The starting design is a nanobody set against the small ribosomal subunit protein bS6 from Nitrospirota. Its CDR1 and CDR3 loops lie on the target's β-sheet, while the target's C-terminal tail runs along the nanobody's side.

Target: MELYESLFIIRPTLSDEETTTLIEKMKGTVTKNGATLVRAENWGRKKLAYEIKRERKGTYVYFYFQGPGTTIADLERAYRLEDSIIKFLTVKLEQEPAPPRGAPVAAPAAQGATVGGVQ

Starting design: EVQLVESGGGLVQPGRSLTLSCAASGFNIGFYRMGWYRQAPGKQRELVAAIDNERINYADSVKGRFTISRDNAKNSIYLQMNSLRPEDTALYYCAARFLFLDDGIYWGQGTQVTVSS

The predicted pose of the binder on its target:
């Protein structure tokens, strides 16, 4: 059994009801194969760092779960089938994550290099 | 509390090597684009190298001499700096930005690298 964090971004154009339905569908995909969904969080609509599939905002959803590696294949297949999921990333963890944080706090200002810096 | 702590800086002669380290705490670097920036006196802060799960990028001035790497188990990134030149003299900063999110950059305090005869 391995530890995973998975983040996916939902188009901002879905209604709250449609968004909730999609999130519940993805939760079910995690648990249907015996994985344990430890946390699932809707981080809300946020501005994207760059345009993704013609969107400049998206709803960020975070899952932390424990399960076999086959859970990742099933989950990411499910993500790919959803037109409303515009981006996702899953990371294998070596240890339990620090408590999640919706978004990082703003960095100190006055960085000329921040424009076009971390790419 | 989120922190980035750089180490490994120092005074070295031209042509020598240094390895910089940046340890992150308060977050998992797996969802972040991590990077090294540097700022010489009187100059703007500039990107040196950046790394995430998908890409590594280098400034043209350091390609072939510097190597960025990442160790998720130690929640750290590194910068191997070979063939150091006086123009590499700068304060080197670790930086982190959450992937895909336009919400700001975390910065470390910096570690000084001085290359002189």

Residues are numbered sequentially along each chain, not by an antibody scheme. In CDR1, F31 sits on the target's sheet around L7 and Y62. In CDR3, F98 and L101 lean on target Y60, while F100 and D102 form backbone hydrogen bonds with target A49 and K47.

Nothing here is measured: the complexes are predicted, and each effect on binding is read from a computed assessment of the interface. Each design adds a mutation to the template, meaning the best design so far.

## Design 1: L101I

Binder L101 rests against target K46 and Y60. Swapping it for its isomer isoleucine is predicted to be harmful. The model no longer places the nanobody reliably, so contacts offer no explanation, though branching next to the backbone may fit poorly here.

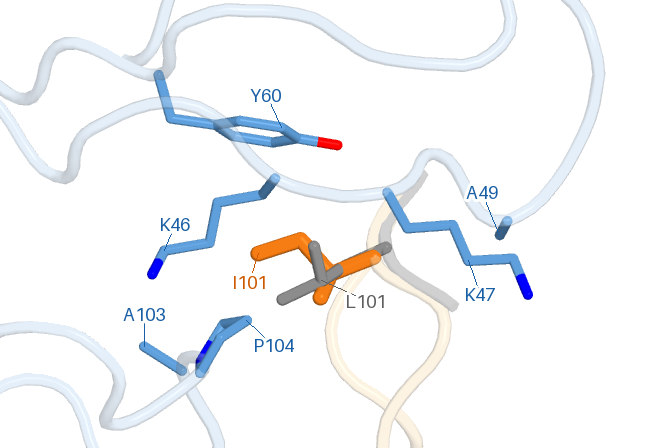
L101I near target K46, K47 and Y60, with the old side chain gray, the new one orange and target residues blue. Each close-up shows one of several predicted models, with close polar atoms joined by dashes; the text counts only contacts that most of the models share.

## Design 2: F98H

Histidine replaces a CDR3 phenylalanine that touches target L7, W43, Y60 and P104. The result is a large predicted gain, and F98H joins the template. H98 only grazes target L7 and Y60, and the pose moves. Binder F100 picks up target L7 and L89 but loses its hydrogen bond to Y60, while binder F31 lets go of target S6 and Y62. The smaller ring may let CDR3 settle better onto the sheet.

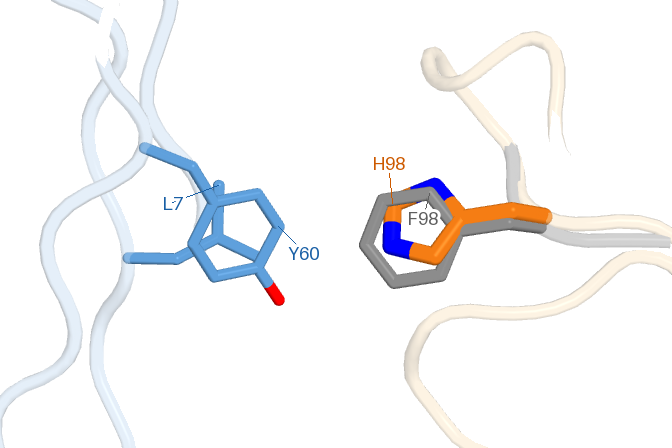
F98H beside target L7 and Y60, with the old binder laid onto the new pose.

## Design 3: L101V

Valine shortens the binder leucine that lies against target K46 and Y60. By the model, this design is far less likely to bind, and no dependable pose emerges. Valine shares isoleucine's early branch and probably lacks the reach to fill leucine's place.

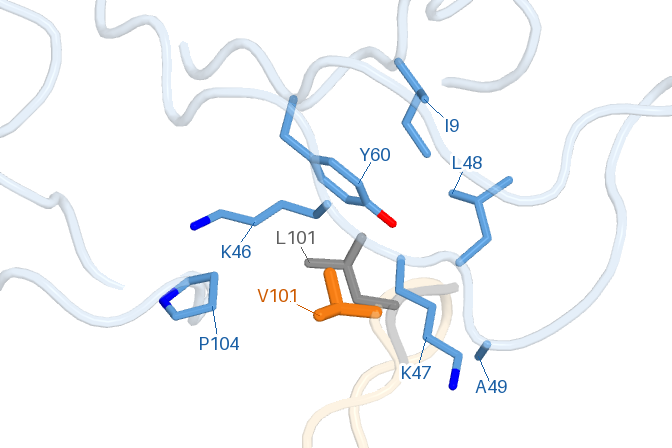
L101V among target K46, L48 and Y60.

## Design 4: D102P

Binder D102 holds target K47 through packing, a salt bridge and a backbone hydrogen bond. Proline here is predicted to diminish binding sharply, and the placement becomes uncertain. Having neither a charge nor a backbone NH, proline probably disrupts the pairing with this strand.

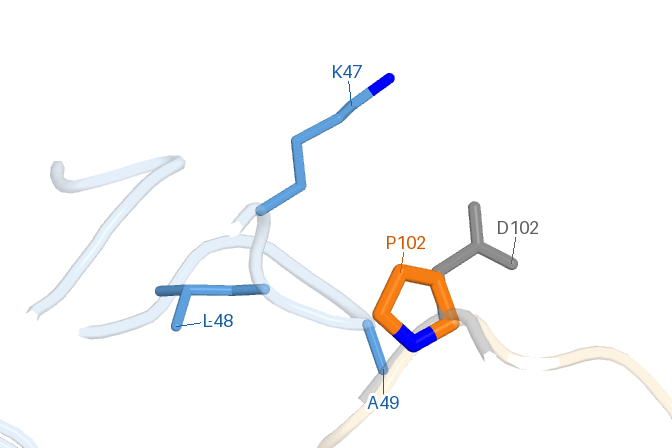
D102P next to target K47, L48 and A49.

## Design 5: I29F

I29, in CDR1, makes no consistent contact with the target. With phenylalanine there, the nanobody is expected to be a stronger binder, so the template now carries I29F/F98H. F29 has no steady partner either, but binder N28 now meets target E5, and binder F31 regains target S6 and Y62. The benefit looks indirect, perhaps from the larger side chain reshaping CDR1.

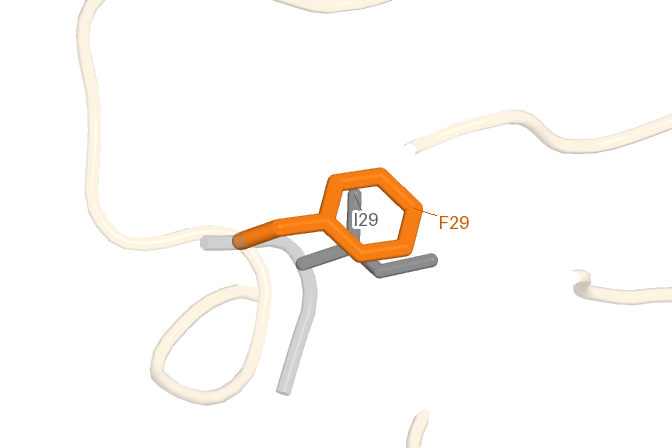
I29F, with no target residue close enough to be drawn.

## Design 6: F31P

Binder F31 covers target E5, S6, L7, Y62, L89 and V91. Changing it to proline brings a large predicted loss, with no trustworthy pose. Proline's small ring probably cannot span this broad patch, and it may also distort the loop.

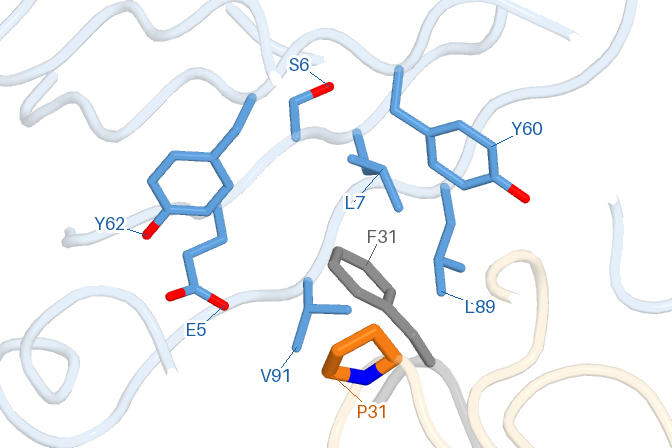
F31P over target L7, Y62, L89 and V91.

## Design 7: F100R

Arginine replaces binder F100, which nestles against target L7, Y50, K87 and L89 and pairs its backbone with A49. The mutation is predicted to be very harmful. The model cannot settle on a complex, plausibly because a positive charge suits neither the hydrophobic surface nor nearby target K87.

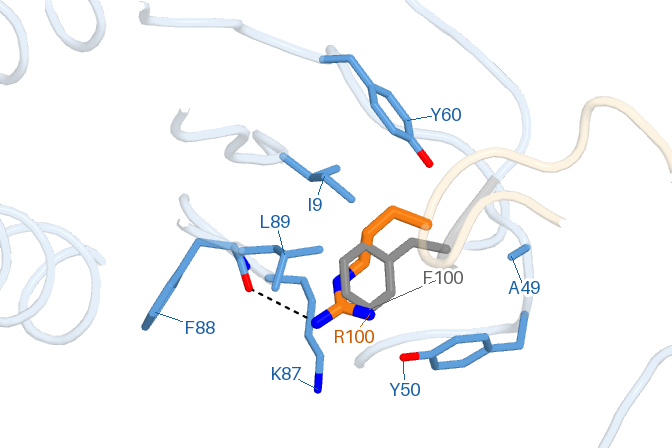
F100R near target Y50, K87 and L89.

## Design 8: D102V

Valine removes the charge of binder D102, the salt-bridge partner of target K47. A weaker binder is expected. V102 keeps the backbone hydrogen bond and touches target K47 and A49, but the salt bridge is gone. The pose also moves, breaking a hydrogen bond that the template's H98 makes to target Y60. Either loss could contribute, and the surviving backbone bond may explain why valine costs less than proline.

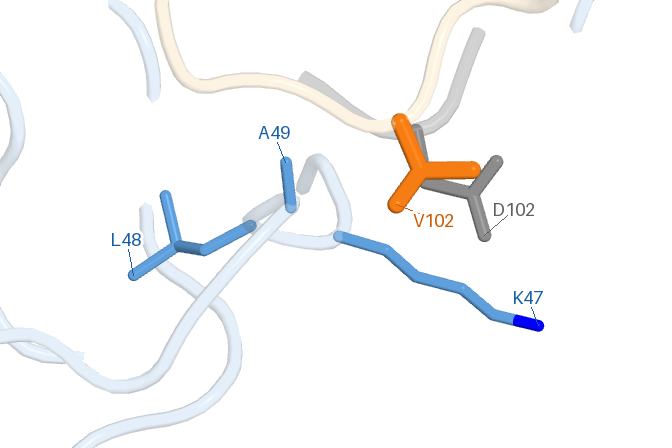
D102V alongside target K47, L48 and A49.

## Design 9: F31Y

Tyrosine adds a hydroxyl to the binder ring seated among target L7, Y62, L89 and V91. Predicted binding falls steeply, and the model finds no convincing pose. The site may have no room for the hydroxyl, or no partner to compensate for burying it.

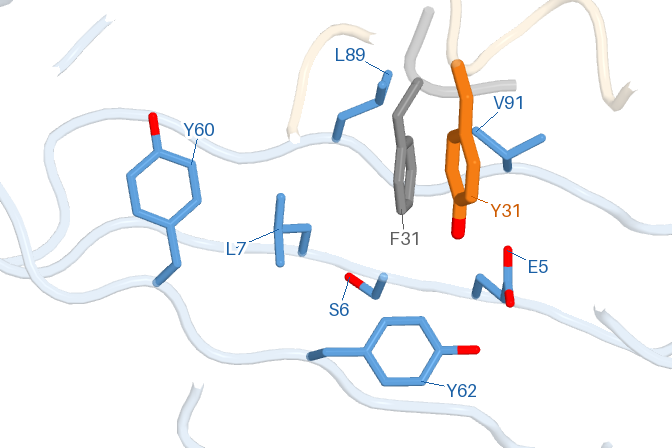
F31Y amid target L7, Y62, L89 and V91.

## Design 10: R55K

In the template, R55 of CDR2 only brushes target Q119. Lysine is predicted to be harmless but no improvement, so the template keeps arginine. K55 has no lasting target contact, which suggests that this touch on the tail matters little.

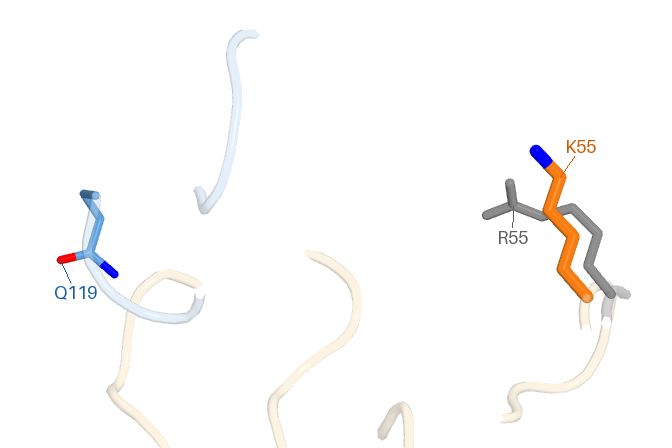
R55K near target Q119.

## Design 11: L101W

Tryptophan takes the place of binder L101 against target K46 and Y60. The model makes this design much less likely to bind and leaves its position unresolved. The double ring is probably too bulky for the space leucine occupies.

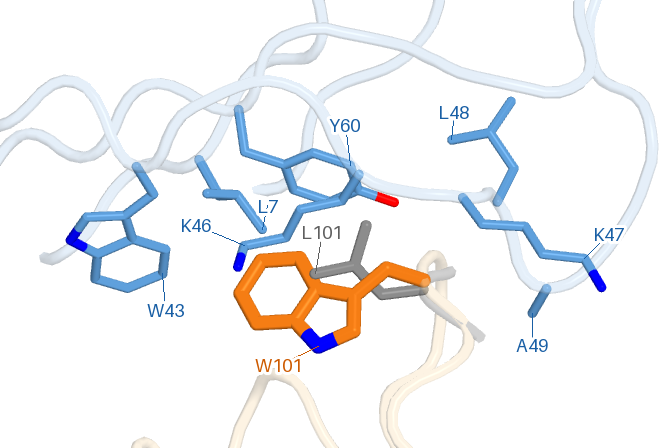
L101W with target W43, K46 and Y60.

## Design 12: R97I

Binder R97 donates a hydrogen bond to the backbone of target V118, in the tail. Isoleucine gives a predicted loss. I97 makes no regular contact with the target, and the nanobody shifts. A short, nonpolar side chain cannot supply that bond, which may account for the result.

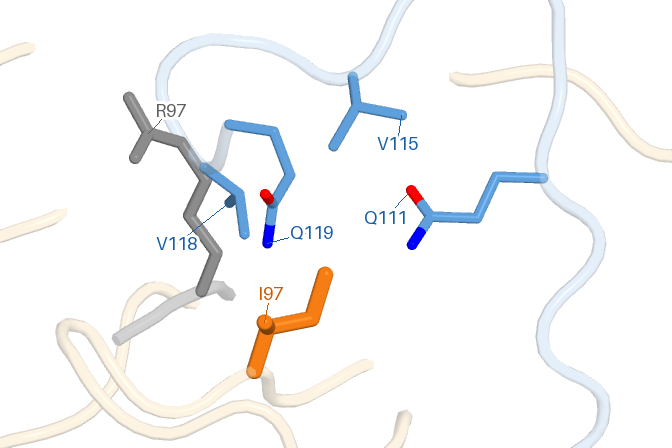
R97I near target V115, V118 and Q119.

## Design 13: F31I

Isoleucine offers a nonaromatic hydrophobe in place of binder F31, on the patch around target L7 and Y62. This is expected to be a far weaker binder, and its pose is unreliable. Hydrophobicity alone seems insufficient; the flat shape of a phenyl ring probably matters too.

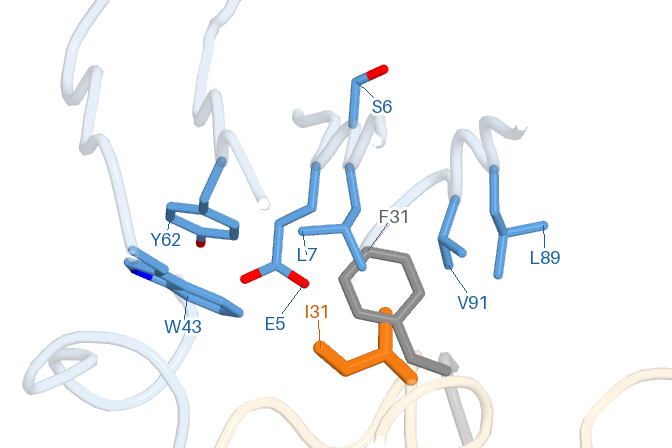
F31I above target L7, Y62, L89 and V91.

## Design 14: L101F

Phenylalanine puts a single ring where binder L101 meets target K46 and Y60. It is predicted to diminish binding. F101 keeps both partners and adds target I9 and L48, so the contacts do not explain the loss. Together with the other substitutions here, this suggests that leucine's shape counts for more than extra surface.

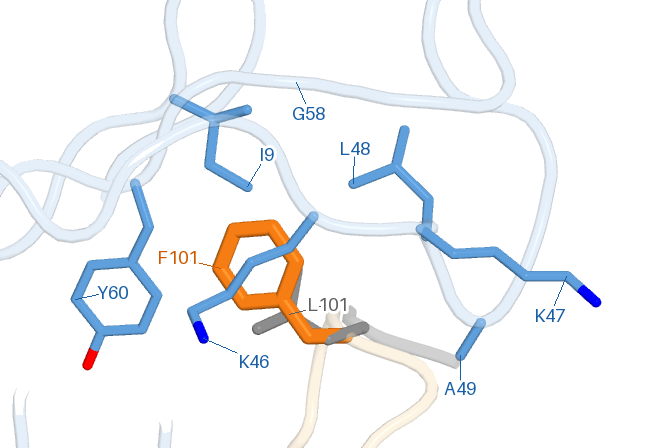
L101F among target I9, K46, L48 and Y60.

## Design 15: G30I

Binder G30 lightly skims target L89 and V91. Giving it an isoleucine side chain is predicted to be strongly harmful, and no clear binding mode remains. Glycine may permit a close approach to the sheet, or a backbone turn that positions neighboring F31.

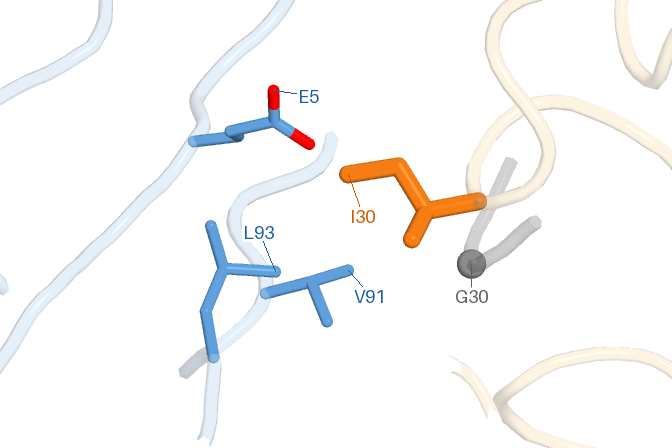
G30I near target E5, V91 and L93.

## Design 16: A50Y

Tyrosine enlarges A50 of CDR2, which makes only glancing contact with target V118. Predicted binding is essentially unchanged, and the mutation is not kept. Binder Y50 reaches target Q119, while the pose moves and binder D102 loses its salt bridge to target K47. These changes may offset each other, or neither may matter much.

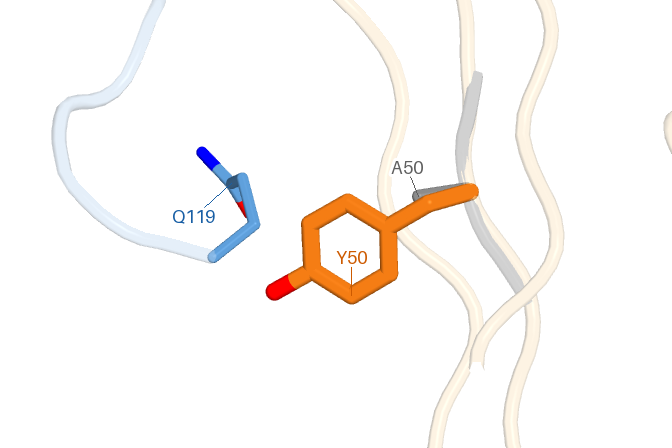
A50Y beside target Q119, with the old binder laid onto the new pose.

## Design 17: I105T

Threonine replaces binder I105, which just reaches target V115. The predicted effect is neutral, and the template stays as it is. T105 makes similarly faint contact with target T114, so this position probably contributes little with either residue.

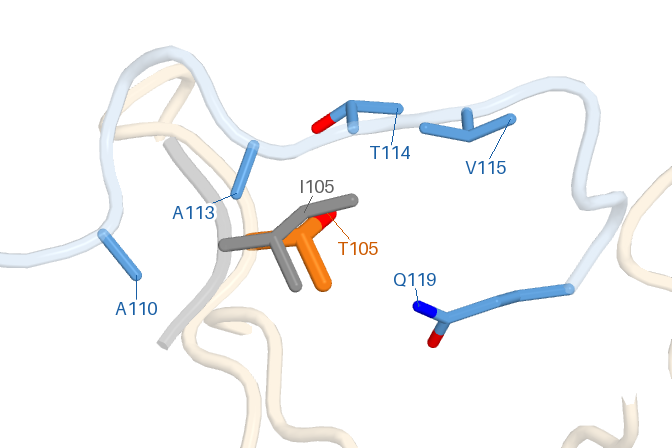
I105T near target T114 and V115.

## Design 18: F100L

Leucine replaces the ring of binder F100, which lies against target L7, Y50, K87 and L89. By the model, this design is less likely to bind. L100 retains target L7, K87 and the A49 backbone bond, and adds I9 and a hydrogen bond to Y60, but gives up Y50 and L89. In the shifted pose, binder L99 and W107 reach target L89 and A113 respectively, while binder H98 loses its hold on target Y60. Leucine seems too small to bridge the site as phenylalanine does.

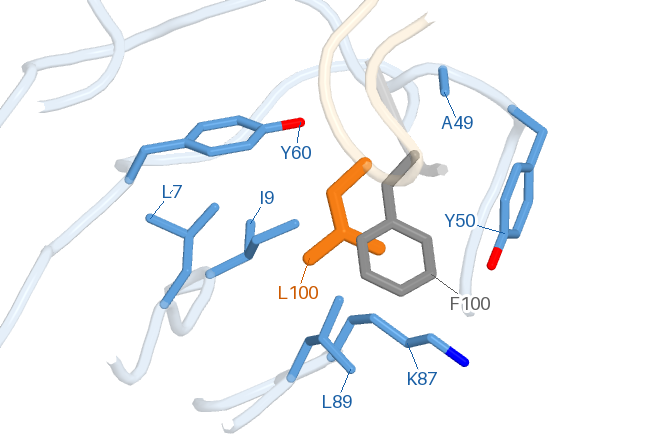
F100L among target L7, I9, Y50, K87 and L89.

## What this target wants

The best design is I29F/F98H, which has a confidently modelled interface and is predicted to bind far better than the start.

Final design: EVQLVESGGGLVQPGRSLTLSCAASGFNFGFYRMGWYRQAPGKQRELVAAIDNERINYADSVKGRFTISRDNAKNSIYLQMNSLRPEDTALYYCAARHLFLDDGIYWGQGTQVTVSS

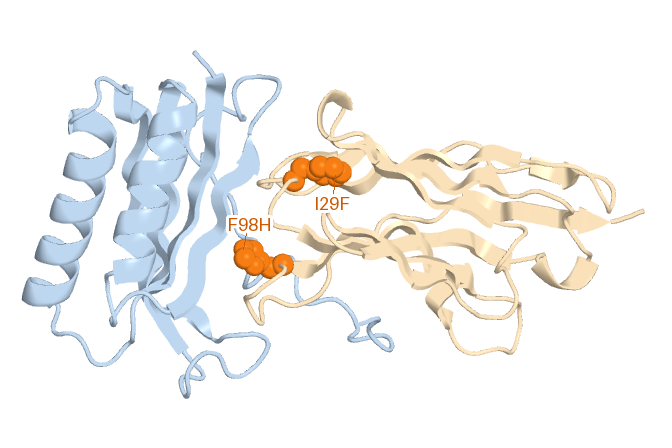
The final complex, with the target pale blue, the binder pale orange and the side chains changed by I29F/F98H as orange spheres.

The predictions favor a binder with closely fitted hydrophobic side chains on the target's sheet. In CDR1, that means phenylalanine at 31, over target L7, Y62, L89 and V91; proline, isoleucine and even tyrosine are heavily penalized. Beside it, glycine is preferred to isoleucine at 30, and phenylalanine at 29 appears to help indirectly.

In CDR3, they favor histidine at 98, hydrogen-bonded to target Y60, and phenylalanine at 100, spanning target L7, Y50, K87 and L89. Position 101 wants leucine against target K46 and Y60, and 102 wants aspartate facing target K47. Avoid arginine or leucine at 100, β-branched or aromatic residues at 101, and valine or especially proline at 102, where the backbone pairs with the target.

Along the target's tail, binder R97 is worth keeping, probably for its hydrogen bond to target V118. Binder positions 50, 55 and 105 each tolerate the one substitution tried, with no predicted gain.